An antibody against a hexapeptide repeat transferase

A leucine in a loop, surrounded by a largely charged surface, is the most distinctive residue of this site on a transferase family hexapeptide repeat protein from Burkholderiaceae. The binder was an antibody Fv, numbered here sequentially along each chain. All structures and binding effects are estimates from modeling, and none has been tested experimentally.

Target sequence: MAPYRFVYRLIVDWVMGIDIPCRVTLGRGVVLYHSVGIVINEAVKMGDGCIIRHGVTIGNKLGDDGESDPPTIGNRVEFGAGAIVIGDILIGDEAIIGAGSVVTRDVAPGAVVVGNPAREVARHAPRVR

Starting Fv: VH: EVQLVESGGGLVQPGGSLRLSCAASGFTISDYEIHWVRQAPGKGLEWVAYIRVDRNKKYYADSVKGRFTISADTSKNTAYLQMNSLRAEDTAVYYCARAKDPTGLDGFAYWGQGTLVTVSS VL: DIQMTQSPSSLSASVGDRVTITCRASQSDDIYVAWYQQKPGKAPKLLIYSADYLHSGVPSRFSGSRSGTDFTLTISSLQPEDFATYYCQQNWDLPYTFGQGTKVEIK

Backbone model:
């Protein structure tokens, strides 16, 4: 680990209770509400304008075949508190991940998913910029 | 406007090879799943293969695995289906199709008009 | 692999009739299903996505529904232009699979 990455992890993990590696690619305008307990794998790619609440985990899925690639997150995705999003999956633009949901499969754009395993319960049209 | 145009179909002998092209316009091919679907004369639709360039993913139906290769050239915004070791049962109209959205969960909203491949002695 | 069993294989109906076509998925109560219309010599056309959402530009007489593993396409009042073959497709697990098709003939 490069020295600046070590210092980054020390400050963020210990002082703030957030585990977001410095190499992770986040879009512009990502909002962290009540940022305690947020864990994002370094290889996650996240688009612009996402909203992440406390206790959200976004990372790889460990399985019989080893570790998966991490999720790819679109623009303006909202993560409810305590949501878990794991695996080599695509989260479409403007999806809403319900609080406490466990997402292990792709989520269509504008879909609202809840539960463990998460299932689509509603759909809204993606907004035009 | 989104358009897909297939080309490269024709008559070929069993055991021969043929390369189909799917020229895309109105979108960037690497941002979406591009699928090949075939239809034998008088028969139903059969999914063949897909490519997702930006996620480095390909998948093939068992009926063509090992014989067909899907690829793309992003500079030409074109997908390809290389068909080797062709058999009579590969005779079909071949369509390329684009998923409705980047996830592919909502089916195929855009289709080309198809190109006929005939495998006959 | 998820199998899609489509019925009936063909049907005849009069203009104005309510027409119903069914697909049964072989497994999973949480799959995505699309419906397509195909006219002779033409590419398939998307009608319904995610079991019950109407694709842009498709007439409102078309609708989809789901009950467990059974998926239904309904045409509320059949029109002459609805003579075609209809296919369901699951878009959940690779390989994506189609139903066998239903040919709708206008009496």
């Amino acid at each position: 680990m490069a020295p600046y990455r070590f210092v980054y992890r020390l400050i963020v993990d210990w002082v703030m209770g957030i585990d977001i590696p410095c190499r992770v690619t986040l879009g512009r305008g990502v909002v962290l509400y009540h940022s305690v307990g947020i864990v994002i794998n370094e290889a996650v790619k996240m688009g612009d304008g996402c909203i992440i609440r406390h206790g959200v985990t976004i990372g790889n899925k460990l399985g019989d075949d080893g570790e998966s690639d991490p999720p790819t997150i679109g623009n303006r995705v909202e993560f409810g508190a305590g949501a878990i999003v794991i695996g080599d999956i695509l989260i479409g633009d403007e999806a809403i991940i319900g609080a406490g949901s466990v997402v292990t499969r792709d989520v269509a754009p504008g879909a609202v998913v809840v539960g463990n395993p998460a299932r689509e319960v509603a759909r809204h049209a993606p907004r035009v910029r | 406007e989104v358009q897909l145009v297939e080309s490269g179909g024709g008559l070929v002998q069993p055991g021969g090879s043929l390369r189909l092209s799917c020229a895309a316009s109105g979108f960037t091919i690497s941002d979406y799943e591009i699928h090949w679907v075939r239809q034998a004369p008088g028969k139903g639709l059969e999914w063949v293969a897909y490519i997702r360039v930006d996620r480095n993913k390909k998948y093939y139906a068992d009926s063509v695995k090992g014989r067909f290769t899907i690829s793309a050239d992003t500079s030409k915004n074109t997908a390809y289906l290389q068909m080797n070791s062709l058999r009579a049962e590969d005779t079909a109209v071949y369509y390329c199709a684009r998923a409705k959205d980047p996830t592919g969960l909502d089916g195929f909203a855009y289709w080309g008009q198809g190109t006929l491949v005939t495998v006959s002695s | 692999d998820i199998q899609m069993t489509q019925s009936p294989s063909s049907l005849s109906a009069s203009v104005g009739d309510r027409v119903t076509i069914t697909c049964r998925a072989s497994q999973s109560d949480d799959i995505y299903v699309a419906w397509y219309q195909q006219k002779p010599g033409k590419a398939p056309k998307l009608l319904i996505y995610s079991a019950d959402y109407l694709h842009s530009g498709v007439p409102s007489r078309f609708s989809g529904s789901r009950s467990g593993t059974d998926f239904t396409l309904t045409i509320s009042s059949l029109q002459p232009e609805d003579f075609a073959t209809y296919y369901c497709q699951q878009n959940w697990d690779l390989p994506y699979t189609f139903g066998q098709g239903t040919k709708v003939e206008i009496k």

In the starting design, the first reference, heavy R55 lay against that leucine, target L90, and joined heavy K57 in pairing with target D88. Heavy D101 and L105 covered much of the target's 106–109 loop. Target R123 met heavy D106 and light S50 and Y53, while light D30, Y32, W92 and D93 reached target R119, E120 and R105.

The mutant with heavy R55→K and light D30→K was predicted to bind far worse. It gave no reliable pose, so any explanation is inference. Lysine kept the charge facing target D88 but lacked arginine's flat, hydrogen-bonding head, and the light substitution put a positive charge beside target R119.

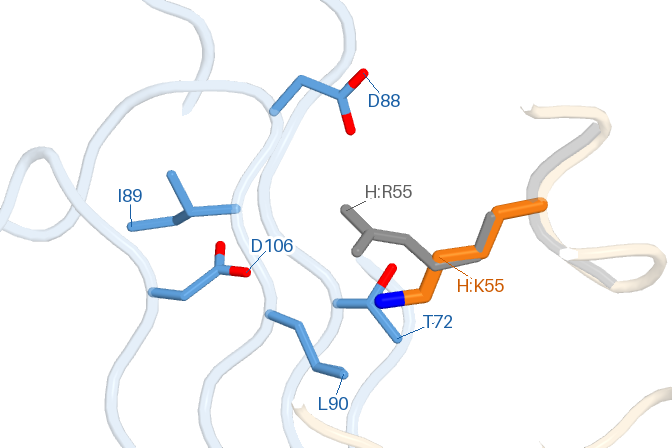
Heavy R55→K overlaid on the earlier pose near target D88 and L90, with the old side chain gray, the new one orange and target residues blue. Here and below, any dashes link polar atoms that lie close in one sampled model; the text follows the consensus of the predictions, so the two can differ.

With heavy L105→P and light D93→W, predicted binding was much weaker. Again the complex could not be placed with confidence. The leucine had rested on target D106, V107 and A108, and the aspartate had paired with target R105. Proline offers less reach and tryptophan no charge, so either could have been responsible.

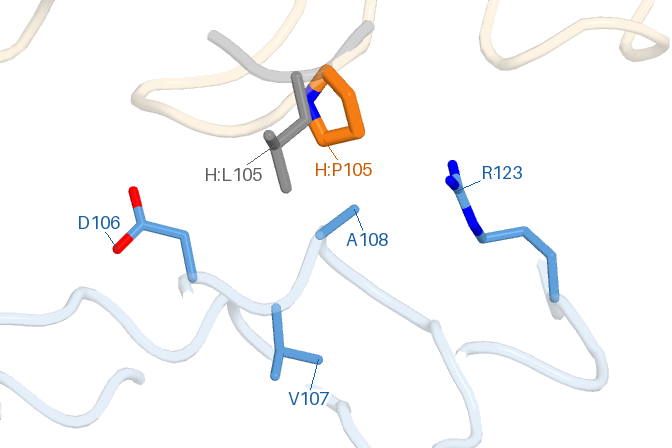
Heavy L105→P overlaid on the earlier pose beside target D106, V107 and A108.

Heavy P102→M with light H55→Q was predicted to bind better and became the reference. The proline in CDR-H3 had only grazed target L90, whereas methionine settled against L90 and G92. Light 55 made no lasting contact in either form, so the longer, flexible hydrophobic side chain is the likelier cause.

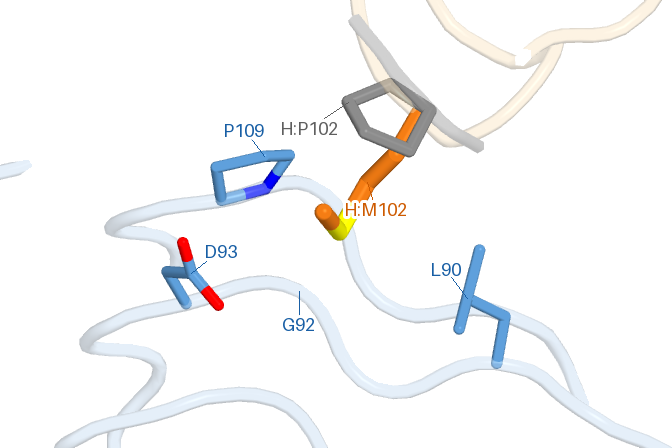
Heavy P102→M beside target L90 and G92.

Heavy E33→Q and K100→P together were expected to help, and both were carried forward. Neither original residue had held the target; now glutamine brushed target L90 and proline lay against target R129. CDR-H2 also changed partners: heavy R52 took over target D88 and L90 from heavy R55 and hydrogen-bonded to target T72. The gain cannot be assigned to one substitution.

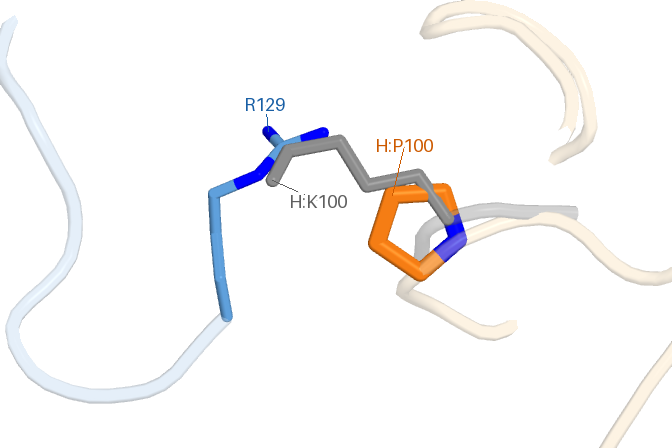
Heavy K100→P near target R129, with the old binder overlaid on the new pose.

Combining heavy D54→N with light Y49→D gave a mutant expected to be a much weaker binder. The asparagine only skimmed target K45 and T72, much as the aspartate had skimmed T72. The framework tyrosine's packing on target R129 became a salt bridge, but heavy P100 lost R129 and heavy R52 lost T72. An exposed ion pair may have been poor compensation.

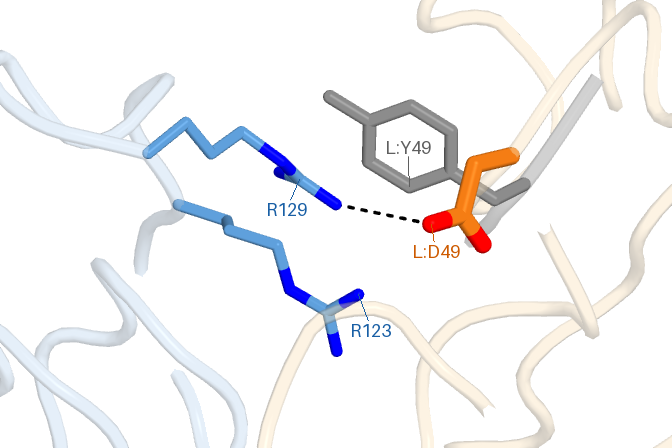
Light Y49→D with target R123 and R129.

Light Y32→E and Y49→K were predicted to hurt badly. Light Y32 had packed on target A108 and E120 and hydrogen-bonded to the latter. Glutamate found target R123 but sat close to E120, where repulsion is likely. The lysine made no steady contact, and heavy P100 and D106 lost their packing and salt bridge, respectively, with target R129.

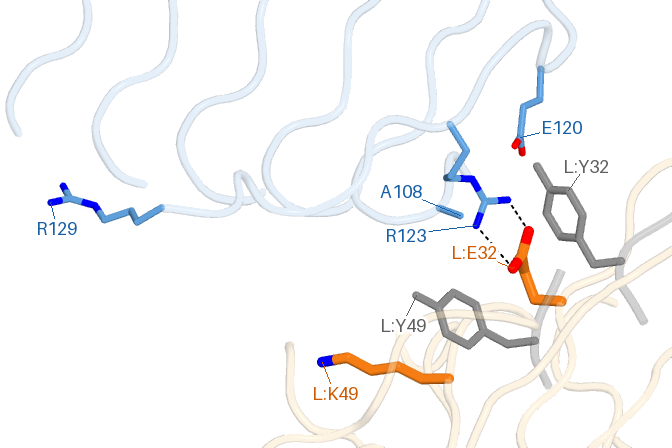
Light Y32→E and Y49→K among target A108, E120, R123 and R129.

For heavy D101→L with light D93→E, predicted binding was far weaker. No dependable pose emerged. The two aspartates had met target P109 and R105, respectively; one lost its charge and the other merely grew longer, and the model does not show which mattered.

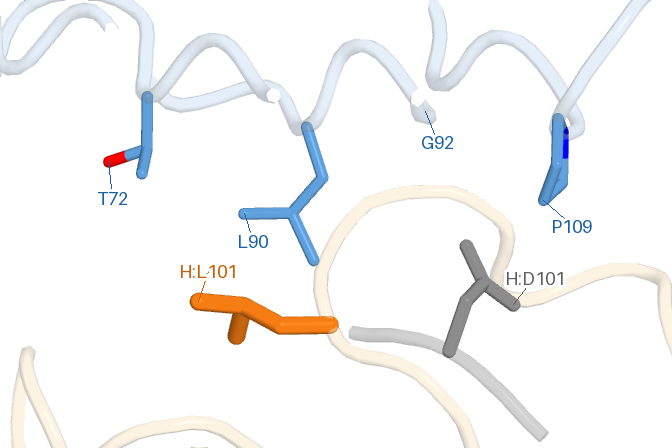
Heavy D101→L overlaid on the earlier pose near target L90, G92 and P109.

The mutant carrying heavy D31→N and light D93→H was inferior by the score. Heavy 31 stayed clear of the target, while histidine gave up the salt bridge to target R105, the probable cost for a mostly neutral side chain. The bridge between light D30 and target R119 also disappeared.

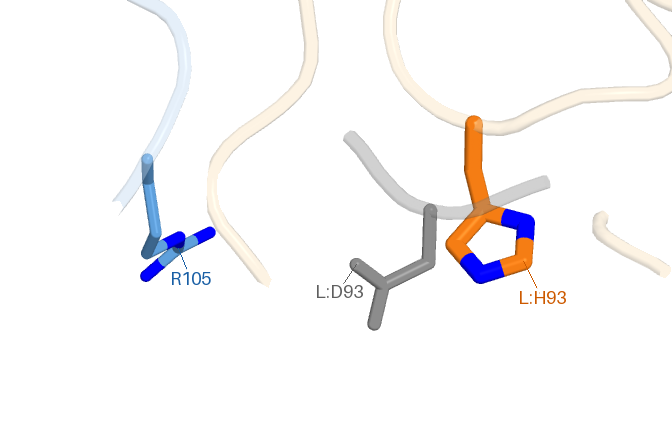
Light D93→H beside target R105.

Heavy R55→M with light Y32→I was predicted to bind worse. Methionine packed on target D69 and P70 but lacked the arginine's hydrogen bond to the backbone of target A43. Isoleucine kept target A108 and lost E120. The pose shifted, and heavy R52 left target D88 and L90, suggesting that the polar groups had helped position the antibody.

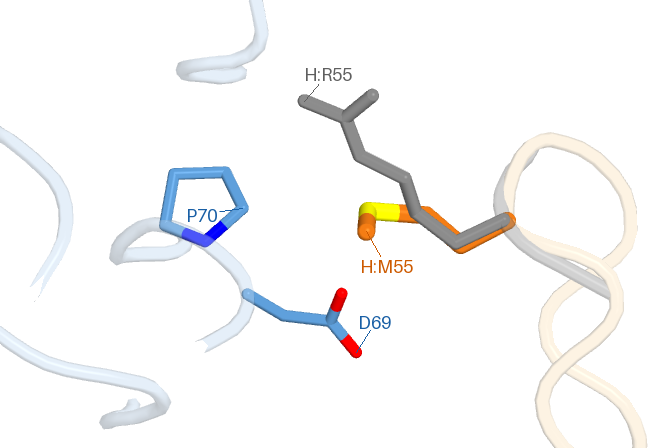
Heavy R55→M near target D69 and P70, with the old binder overlaid on the new pose.

Heavy V53→L and D106→E yielded a mutant expected to be a stronger binder, which became the reference. Heavy 53 had no steady contact before or after. The aspartate had bridged target R123 and R129; glutamate, one carbon longer, bridged R123 and R127 and packed on target P109. That reach plausibly helped, though CDR-H2 also adjusted, with heavy D54 replacing heavy R52 at target T72 and heavy R55 gaining the backbone of target P71.

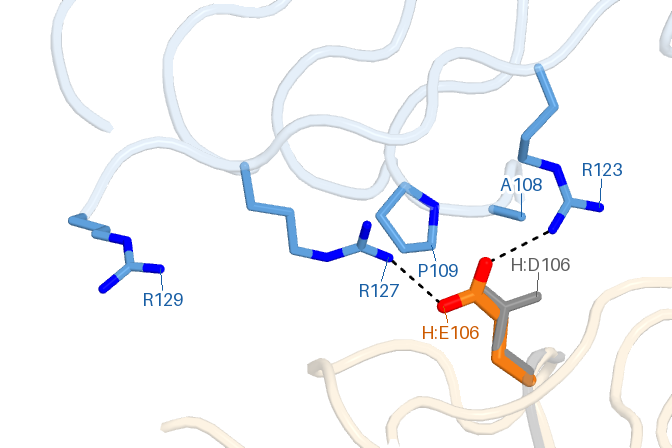
Heavy D106→E with target P109, R123, R127 and R129.

Predicted binding was much weaker with heavy R52→L and K57→Y. Leucine still touched target L90, and tyrosine packed there and hydrogen-bonded to target D88. However, both salt bridges to D88 were gone, along with the lysine's bridge to target D69. These acids appear to prefer charged partners.

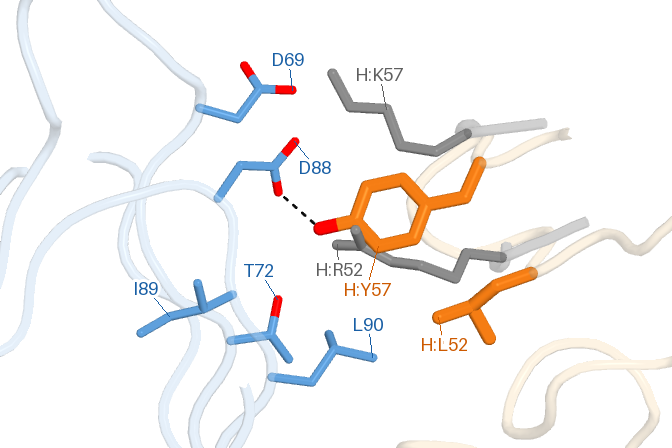
Heavy R52→L and K57→Y near target D69, D88 and L90.

Light Y32→F with Y49→R was far inferior by the score. Without the hydroxyl, light 32 lost its hydrogen bond to target E120 and its packing on target A108. Light 49, which had only brushed target R123, now placed a like charge beside it. Both changes were plausible liabilities.

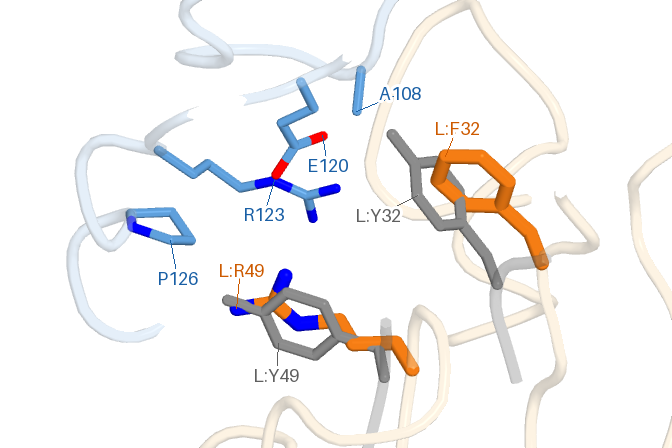
Light Y32→F and Y49→R near target A108, E120 and R123.

Heavy R55→Y and L105→Y were expected to hurt substantially. At heavy 55, tyrosine kept the backbone hydrogen bond to target A43 but lost those to target P70, P71 and T72. At heavy 105, it hydrogen-bonded to target D106 and traded V107 for P109. Heavy E106 and light S50 both let go of target R123, perhaps displaced by the added bulk.

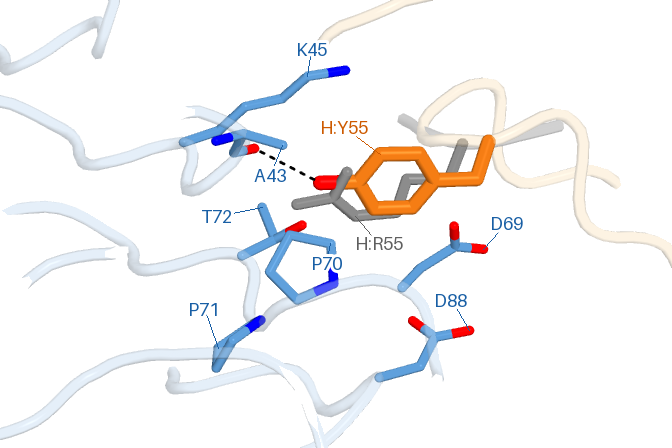
Heavy R55→Y beside target A43, D69, P70, P71 and T72.

The mutant with heavy Q33→F and D101→W was predicted to bind far worse. Phenylalanine packed on target L90, which glutamine had barely reached, and tryptophan added target I91 and G92 to the existing P109 contact. Meanwhile heavy R52 lost L90 and heavy D54 lost target T72. The rings may have crowded their neighbors, but the contacts do not fully explain so large a drop.

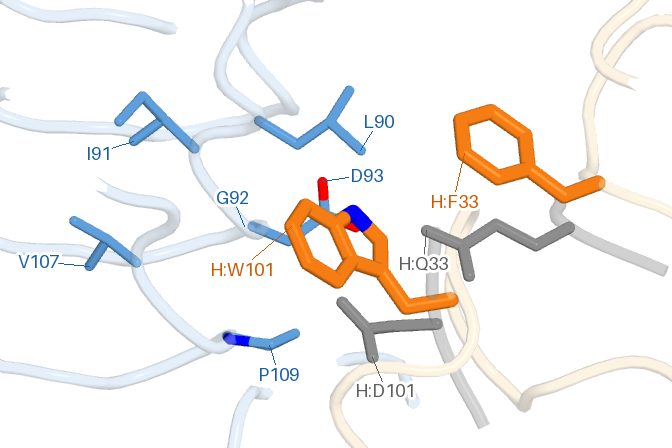
Heavy Q33→F and D101→W near target L90, I91, G92 and P109.

The best design carried heavy E33→Q, V53→L, K100→P, P102→M and D106→E, with light H55→Q. It was predicted to bind far better than the start, through a confidently modeled interface.

Final Fv: VH: EVQLVESGGGLVQPGGSLRLSCAASGFTISDYQIHWVRQAPGKGLEWVAYIRLDRNKKYYADSVKGRFTISADTSKNTAYLQMNSLRAEDTAVYYCARAPDMTGLEGFAYWGQGTLVTVSS VL: DIQMTQSPSSLSASVGDRVTITCRASQSDDIYVAWYQQKPGKAPKLLIYSADYLQSGVPSRFSGSRSGTDFTLTISSLQPEDFATYYCQQNWDLPYTFGQGTKVEIK

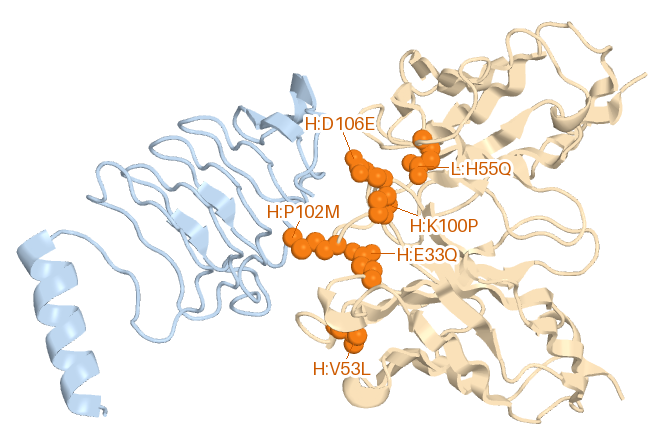
The final complex, with the target pale blue, the binder pale orange and side chains that differ from the start as orange spheres.

Substitutions came in pairs, so preferences at single positions remain inferences. The predictions favor a flexible hydrophobic side chain at heavy 102, against target T72, I73, L90 and I91, and leucine at heavy 105 along the target's 106–108 stretch. They favor positive charge at heavy 52 and 57 for target D88 and D69, and arginine at heavy 55 to hydrogen-bond with the neighboring loops. The target's arginines are best met by acids: glutamate at heavy 106 for R123 and R127, and aspartate at light 30 for R119 and light 93 for R105. Tyrosine suits light 32, where its hydroxyl reaches target E120.

The predictions argue against charged residues at light 49, against losing the aspartate at heavy 101, and against large aromatic replacements in the heavy loops, even where they add packing.